Antibody Fv variants against a staphylococcal DUF1722 protein

The target is a DUF1722 domain-containing protein from Staphylococcus, possibly a single domain of it. The site considered here is largely helical and lies in the C-terminal part of the sequence.

Target sequence: MSKQYEIEQLWKQHKYEVLWHDQNKYKAIREKLKYSTTIEEIETLINEAINTTPSKGSIVNAYDHMWGYFKRKCSSSEKNLHNYLKEAFKKEEIDETYLLQFLKSMANYYDISYIKTSTIIQKIN

Starting Fv: VH: QVELVQSGAEVKKPGESLKISCKGSGYTSSRYVDGWVRQAPGKGLEWMGIIFPGGGFTRYSPSFQGQVTISADKSISTAYLQWSSLKASDTAMYYCAREEFRRTSEPKLYWGQGTLVTVSS VL: DIALTQPASVSGSPGQSITISCTGTSSDVGGYDPGSWYQQHPGKAPKLMIYEVSKRPSGVSNRFSGSKSGNTASLTISGLQAEDEADYYCSSNAGIGFNGVFGGGTKLTVL

Here is the predicted structure of the unmutated complex.
């Protein structure tokens, strides 16, 4: 495996967890990946992002990005639940675990490997 | 205190329709999900599907898609499980379960007492 | 499509510890991971014993503990008592509410 392939796989797996925690670090890593870099440098930036406490805004943003994988597949009832959970989270009526559990449910039901293997989804039990 | 009360046992013949119910009491919020679970005699638990009355969401296990209809009337805190044409293989205990959505902490999960459905000629 | 695999039965004597395993889909491809455990006595509805791998609901004895290694979850019951004789089901954390996949169940016999 090439070093570049390893870097790409690392980013693919972690990018939504990074976005969930820290949108600025997400953008910084994407910019870094346009140029020559090392796996160690990307790992460092990922770890820094994951150690940042996520904001309500970063959570909603990452949730919406992951939801994009289901837009063309979902039923009307699934879309209604998506909107309901997002609004309930924004109003602090539920915590983020319901967002992640719903995304995991959708990924498993529609067999969307990209989301199923994302670290943010794999870490929820 | 939430309590889920299911409709009574049913004895039916193949080809007949049936609708069973699961009614919650002591609860006024629409922030919950109801699920239906089947257990054939001497067999394990099988998830059938869920309904979220507050958001209009219904999802079925692939094994039960097209076999049953899950519906709800949120104004009376009641979920329903319905067959248009029963088969002998539908003989089972049917449980409803309700999880209230919470911001944090442990799941608030409630179970009905079960409805035994017997389908025989 | 996804199965959670449990042994059909386990047994133990009063006072002993026993462990029930539950193995799901490989984490490398994603999918259904076991994370919850239910106890069911004959004629009764299931009762949630463990959620989120290792957490106990209020009212569940600390004799019940959960753990996970890879895609294999384990339920351990220490200080086995006659009333622990029941069927035990693992369940995946695969959706909202009570998850969408149950294991096949394990009959625990207290000798």
């Amino acid at each position: 495996m090439s070093k570049q392939y390893e870097i790409e796989q690392l980013w693919k797996q972690h990018k939504y967890e990074v976005l969930w925690h820290d949108q600025n670090k997400y953008k910084a890593i994407r910019e870094k990946l346009k140029y020559s870099t090392t796996i160690e440098e990307i790992e460092t930036l990922i770890n820094e992002a994951i150690n940042t406490t996520p904001s309500k805004g970063s959570i909603v943003n990452a949730y919406d990005h992951m939801w994009g994988y289901f837009k063309r597949k979902c039923s009307s009832s699934e879309k209604n639940l998506h909107n309901y959970l997002k609004e309930a989270f924004k109003k602090e009526e539920i915590d983020e675990t319901y967002l992640l559990q719903f995304l995991k449910s959708m990924a498993n039901y529609y067999d969307i490997s990209y989301i199923k293997t994302s670290t943010i989804i794999q870490k929820i039990n | 205190q939430v309590e889920l009360v299911q409709s009574g046992a049913e004895v039916k013949k193949p080809g007949e329709s049936l609708k069973i119910s699961c009614k919650g009491s002591g609860y006024t919020s629409s922030r919950y999900v109801d699920g239906w679970v089947r257990q054939a005699p001497g067999k394990g638990l099988e998830w059938m599907g869920i309904i979220f009355p507050g958001g209009g969401f219904t999802r079925y296990s692939p094994s039960f898609q097209g076999q049953v209809t899950i519906s709800a009337d949120k104004s009376i805190s009641t979920a329903y499980l319905q067959w248009s044409s029963l088969k002998a293989s539908d003989t089972a205990m049917y449980y409803c379960a309700r999880e209230e959505f919470r911001r944090t902490s442990e799941p608030k999960l409630y179970w009905g007492q079960g409805t035994l459905v017997t389908v025989s000629s | 499509d996804i199965a959670l695999t449990q042994p059909a039965s386990v047994s133990g004597s009063p006072g002993q510890s026993i462990t029930i395993s539950c193995t799901g889909t490989s984490s490398d491809v994603g999918g259904y991971d076991p994370g919850s455990w239910y106890q069911q006595h004959p004629g009764k509805a299931p009762k949630l014993m463990i959620y989120e791998v290792s957490k106990r609901p209020s009212g569940v004895s600390n004799r019940f503990s959960g753990s996970k290694s890879g895609n294999t979850a384990s339920l351990t019951i220490s200080g086995l008592q006659a009333e622990d004789e029941a069927d035990y089901y693992c369940s995946s954390n695969a959706g909202i509410g009570f998850n969408g996949v149950f294991g096949g169940g394990t009959k625990l016999t207290v000798l």

All structures are computer models, and all effects on binding are predicted from them rather than measured. The prefixes H: and L: mark the binder's heavy and light chains, each numbered sequentially, and unprefixed residues belong to the target. Each round mutates the parent, the best design so far, which is replaced only when a variant outranks it.

1. H:Arg103→His, in CDR-H3, is expected to leave affinity about the same. The starting Fv cannot be placed reliably on the target, and the histidine only grazes Glu93. The starting design remains the parent.

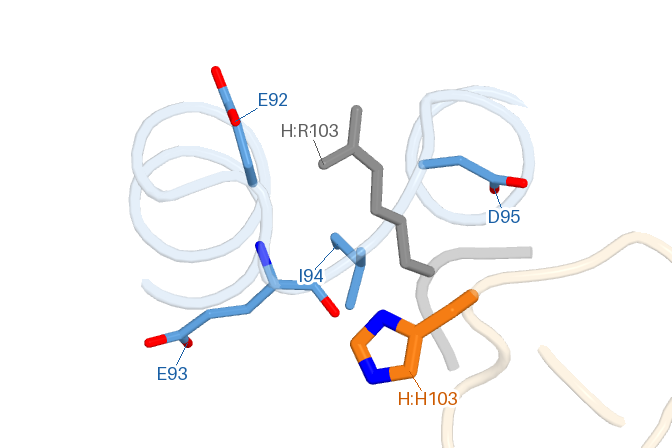
H:Arg103→His near Glu92, Glu93, Ile94 and Asp95, with the old side chain gray, the new one orange and target residues blue. Each close-up shows one of several predicted models, with close polar atoms joined by dashes; some don't hold up in repeat predictions, and the text doesn't count them.

2. Versus the parent, the H:Arg103→Leu variant is predicted to be an equally good binder. Neither has a dependable pose, so contacts offer no explanation.

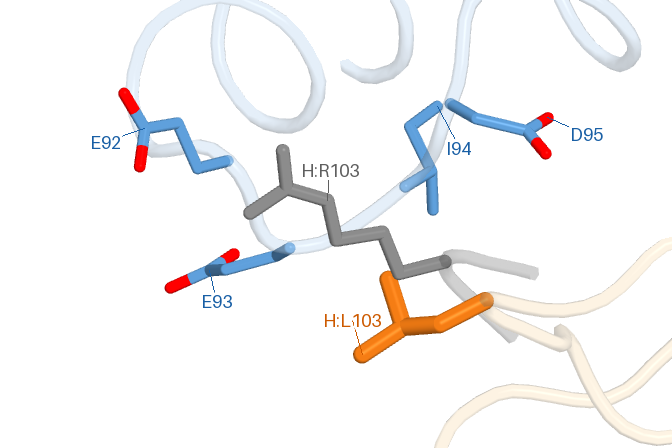
H:Arg103→Leu with Glu92, Glu93, Ile94 and Asp95.

3. L:Gly35→Asp, in CDR-L1, is a predicted upgrade to binding and is carried forward. The Fv now adopts a defined pose, in which the aspartate brushes the C-terminal Asn125. So marginal a contact hardly explains the gain; replacing a flexible glycine may instead steady the loop.

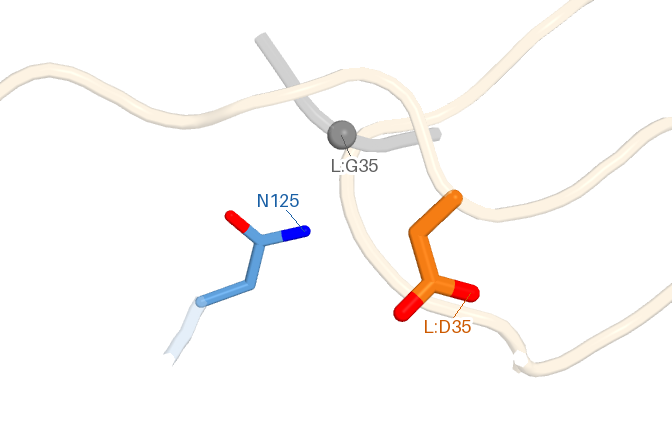
L:Gly35→Asp with Asn125.

4. H:Phe101→Asp, in CDR-H3, is expected to lower affinity. The phenylalanine rests on Leu85, Ile94 and Tyr98, whereas the aspartate just reaches Tyr109 in a shifted pose. Packing is also lost between H:Phe57 and Glu78, H:Arg103 and Glu92, and L:Val29 and Lys116. This hydrophobic patch probably cannot compensate a carboxylate for shedding its water.

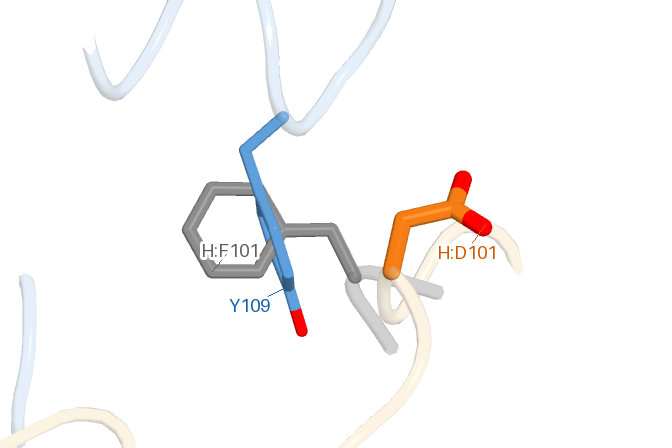
H:Phe101→Asp with Tyr109, the parent overlaid on the new pose.

5. Versus the parent, the H:Phe52→Arg variant is predicted to be by far the weaker binder. This CDR-H2 phenylalanine lies against Leu81 and Tyr84, and with arginine the Fv has no reliable placement. A charged group likely suits that nonpolar surface poorly.

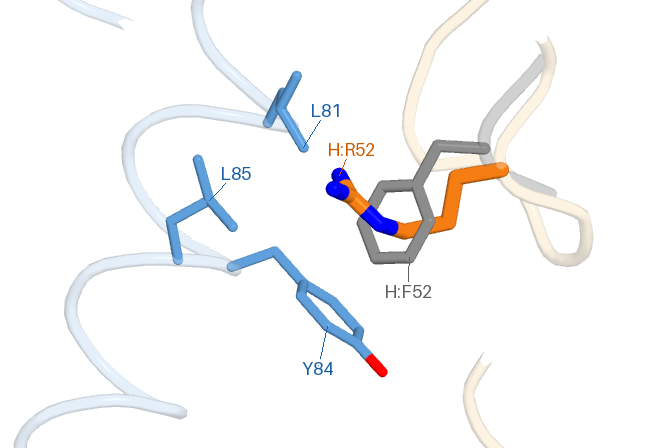
H:Phe52→Arg overlaid on the parent's pose, with Leu81, Tyr84 and Leu85.

6. H:Arg59→Tyr, in CDR-H2, amounts to a large downgrade in modelled binding. The arginine forms a salt bridge with Glu78 and a hydrogen bond to Ser105, while the variant's pose is uncertain. Tyrosine can donate a hydrogen bond but lacks the positive charge, which may be what matters here.

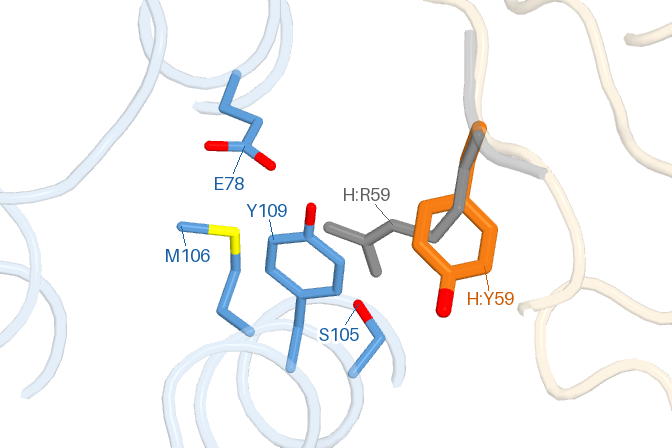
H:Arg59→Tyr overlaid on the parent's pose, with Glu78, Ser105, Met106 and Tyr109.

7. H:Arg59→Val is expected to reduce affinity. The short valine gives up the links to Glu78 and Ser105 and only skims Ser77 as the pose shifts. H:Phe57 trades Glu78 for Tyr84, H:Pro62 meets Tyr109, and L:Asp33 forms a salt bridge with Lys104. These gains apparently cannot cover the losses, which include H:Phe101 packing against Leu85 and the hydrogen bond from H:Arg103 to the Glu92 backbone.

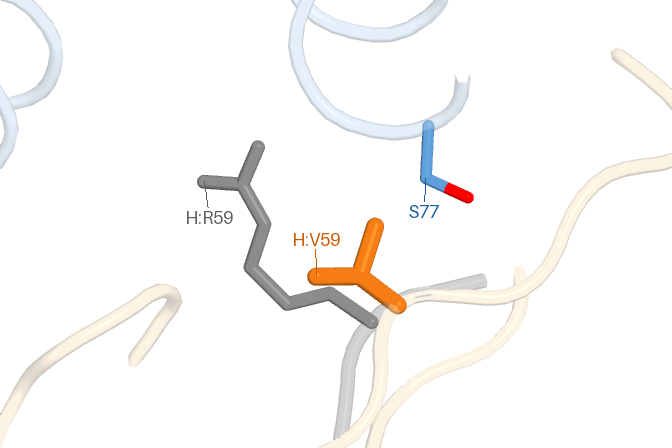
H:Arg59→Val with Ser77, the parent overlaid on the new pose.

8. Relative to the parent, the L:Asn99→Pro variant is predicted to bind more weakly. The asparagine, in CDR-L3, sits against Ser105, and the variant cannot be placed with confidence. Proline restricts the backbone and removes an amide hydrogen, so it may distort the loop.

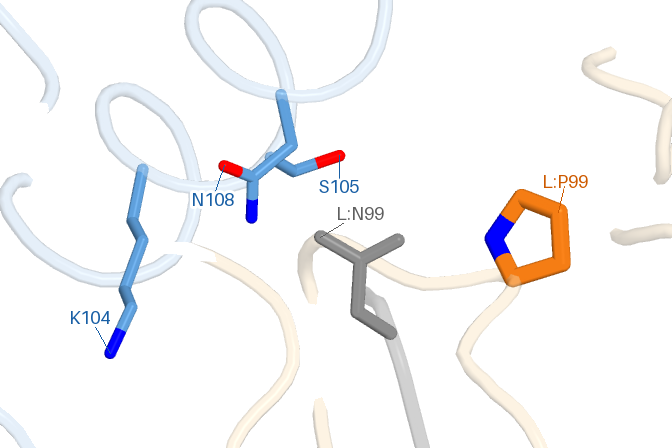
L:Asn99→Pro with Lys104, Ser105 and Asn108.

9. H:Phe52→Leu is a severe downgrade to predicted binding. The ring that covers Leu81 and Tyr84 is gone, and no trustworthy pose remains. Leucine is also nonpolar, so hydrophobicity alone seems insufficient.

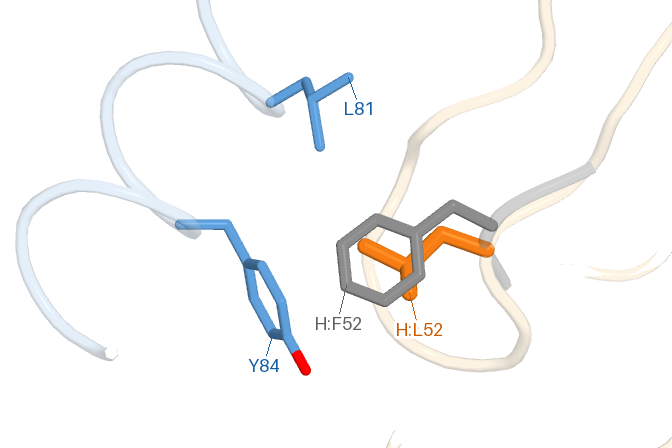
H:Phe52→Leu with Leu81 and Tyr84.

10. H:Phe52→Met is expected to lower affinity. Methionine retains contact with Leu81 and Tyr84, and L:Phe98 gains Leu85, so the contacts do not account for the decline. A flat, rigid ring may fit better than a flexible chain.

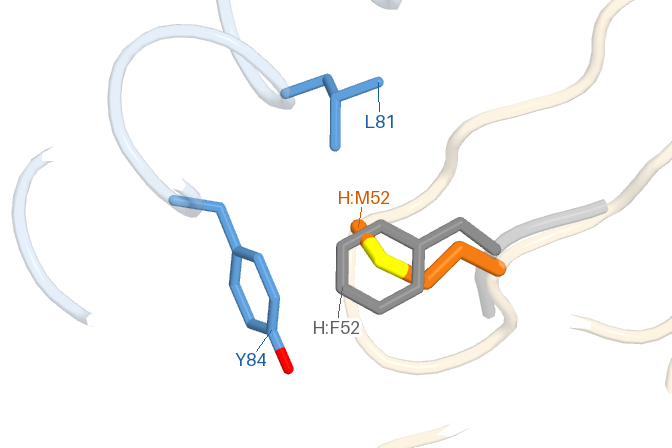
H:Phe52→Met with Leu81 and Tyr84.

11. Versus the parent, the H:Arg31→Tyr variant is predicted to be a much stronger binder and becomes the new parent. The CDR-H1 arginine lies against Tyr84 and Glu93, with a hydrogen bond to the first and a salt bridge to the second, but is close to the like-charged Lys91. Tyrosine forgoes those polar bonds and extends the packing to Ala88 and Ile94, while H:Arg102 gains a backbone-to-backbone hydrogen bond with Asp95. Broader packing and relief of repulsion plausibly both contribute.

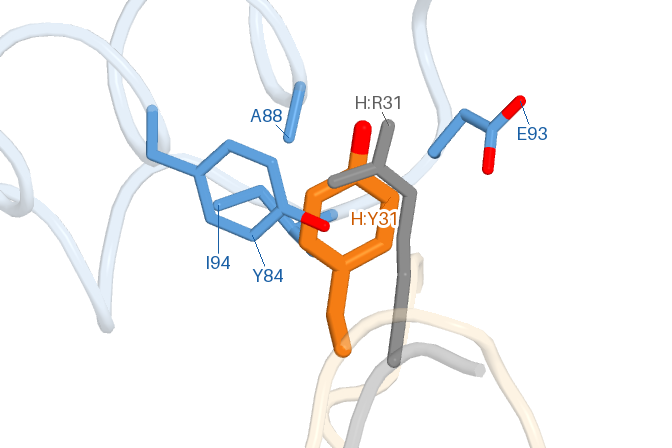
H:Arg31→Tyr with Tyr84, Ala88, Glu93 and Ile94.

12. H:Arg59→Ile represents a large downgrade in computed binding. In this parent the arginine engages Glu78 and Ser105 and also leans on Tyr109; isoleucine leaves the pose unresolved. Like tyrosine and valine, it cannot form the salt bridge, a likely common cause.

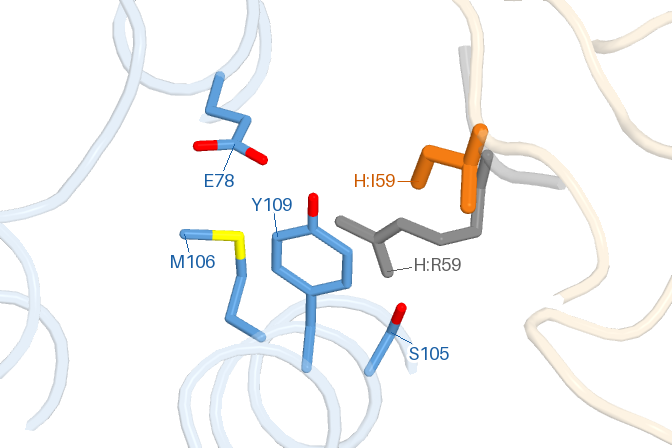
H:Arg59→Ile overlaid on the parent's pose, with Glu78, Ser105, Met106 and Tyr109.

13. H:Gly56→Asn, in CDR-H2, is expected to leave affinity intact and is not retained. The glycine has no consistent target contact, and asparagine scarcely reaches Ser77. H:Phe52 loses Tyr84, H:Phe57 loses Phe102 and H:Arg59 loses Tyr109, with no evident net cost.

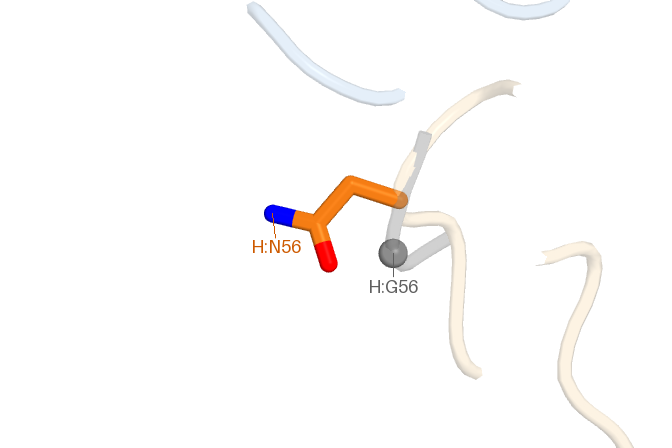
H:Gly56→Asn, with no target residue near enough to be drawn.

14. Versus the parent, which now carries H:Tyr31, the H:Phe52→Leu variant is again predicted to be the weaker binder, though less drastically than in round 9. Leucine keeps Leu81 but not Tyr84, and the backbone bond between H:Arg102 and Asp95 disappears. H:Tyr31 may help preserve the pose despite the poorer fit.

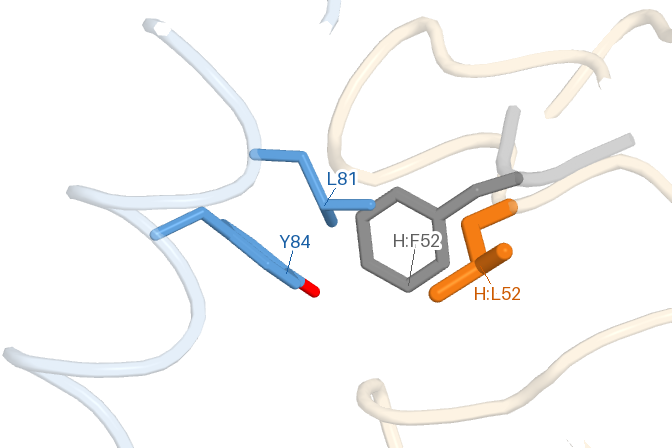
H:Phe52→Leu with Leu81 and Tyr84.

15. L:Phe98→Met, in CDR-L3, is a major downgrade to predicted binding. The ring spans Leu81, Gln101, Phe102 and Ser105, of which methionine keeps only the last two. The backbone bond from H:Arg102 to Asp95 is also lost. A broad aromatic side chain appears to fill this space better.

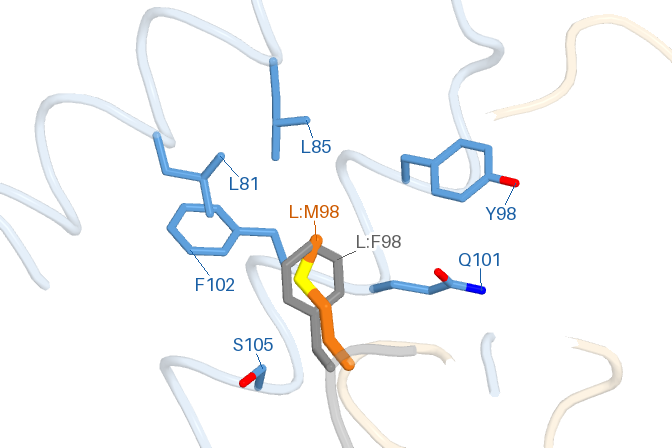
L:Phe98→Met with Leu81, Leu85, Tyr98, Gln101, Phe102 and Ser105.

16. H:Phe101→Leu is expected to raise affinity and is carried forward. Leucine keeps Ile94 and Tyr98 while releasing Leu85, and H:Val33, H:Phe52 and H:Glu99 all gain packing against Tyr98. The smaller nonpolar residue may let the heavy chain close around this tyrosine. That apparently outweighs the loss of contacts from H:Phe52 to Tyr84, H:Arg59 to Tyr109, and the H:Arg102 backbone to Asp95.

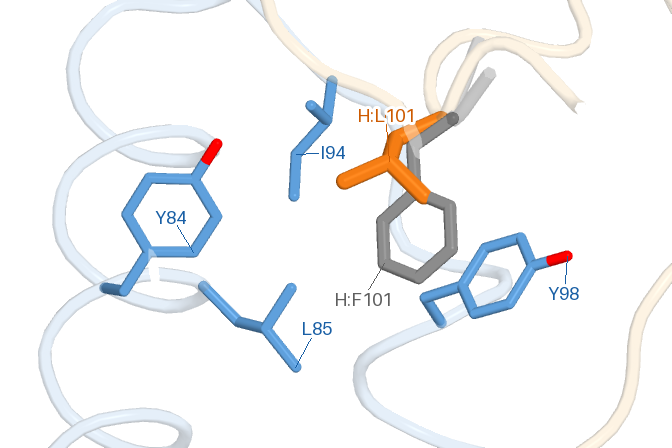
H:Phe101→Leu with Tyr84, Leu85, Ile94 and Tyr98.

17. The H:Tyr31→His variant is predicted to bind about as well as the parent, which is kept. Histidine loses Ala88 but still lies against Tyr84, Glu93 and Ile94, adding hydrogen bonds to the first two. L:Asp35 gains a hydrogen bond to Asn125, while Tyr98 loses its bond to the L:Ile96 backbone and its packing with L:Phe98. The changes seem to cancel.

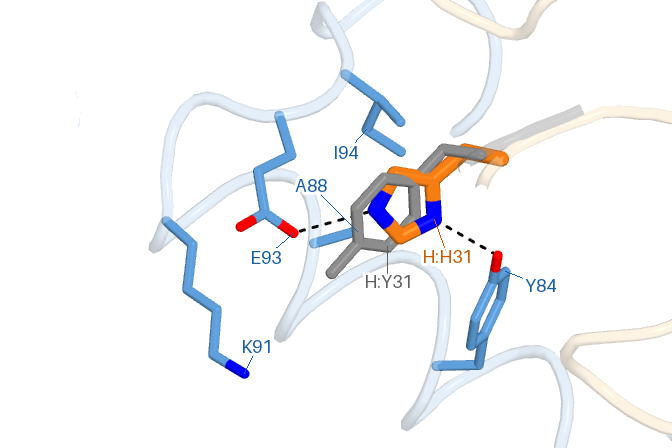
H:Tyr31→His with Tyr84, Ala88, Lys91, Glu93 and Ile94.

The best design of the series comes from round 16 and carries L:Gly35→Asp + H:Arg31→Tyr + H:Phe101→Leu. It ranks far above the start in predicted binding, and its interface is modelled with confidence.

Final Fv: VH: QVELVQSGAEVKKPGESLKISCKGSGYTSSYYVDGWVRQAPGKGLEWMGIIFPGGGFTRYSPSFQGQVTISADKSISTAYLQWSSLKASDTAMYYCAREELRRTSEPKLYWGQGTLVTVSS VL: DIALTQPASVSGSPGQSITISCTGTSSDVGGYDPDSWYQQHPGKAPKLMIYEVSKRPSGVSNRFSGSKSGNTASLTISGLQAEDEADYYCSSNAGIGFNGVFGGGTKLTVL

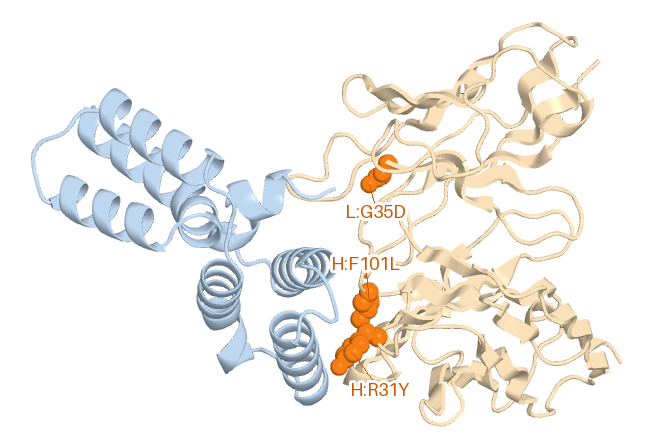
The final complex, with the target pale blue, the binder pale orange and the side chains that differ from the start as orange spheres.

The predictions favor a binder that covers the target's nonpolar surface with closely fitting side chains. Phenylalanine is preferred at H:52, against Leu81 and Tyr98, and at L:98, across Leu81, Tyr98, Gln101, Phe102 and Ser105. At H:101, beside Ile94 and Tyr98, leucine outranks phenylalanine. H:31 is best served by a ring, tyrosine or histidine, over Tyr84, Glu93 and Ile94. Among polar residues, the predictions favor arginine at H:59, paired with Glu78 and Ser105, and aspartate over glycine at L:35, for reasons that remain unclear.

Further modelled contacts come from positions not varied here. H:Phe57 covers Ser77, Glu78, Leu81 and Phe102, H:Glu99 and H:Arg102 hydrogen-bond to Tyr98 and the Glu92 backbone respectively, and L:Gly31 through L:Asp33 engage Lys104 and Asn125.

The mutations tried at H:56 and H:103 make little difference. The predictions disfavor arginine at H:52 or H:31, aspartate at H:101, uncharged replacements for H:Arg59, aliphatic substitutes for H:Phe52 or L:Phe98, and proline at L:99.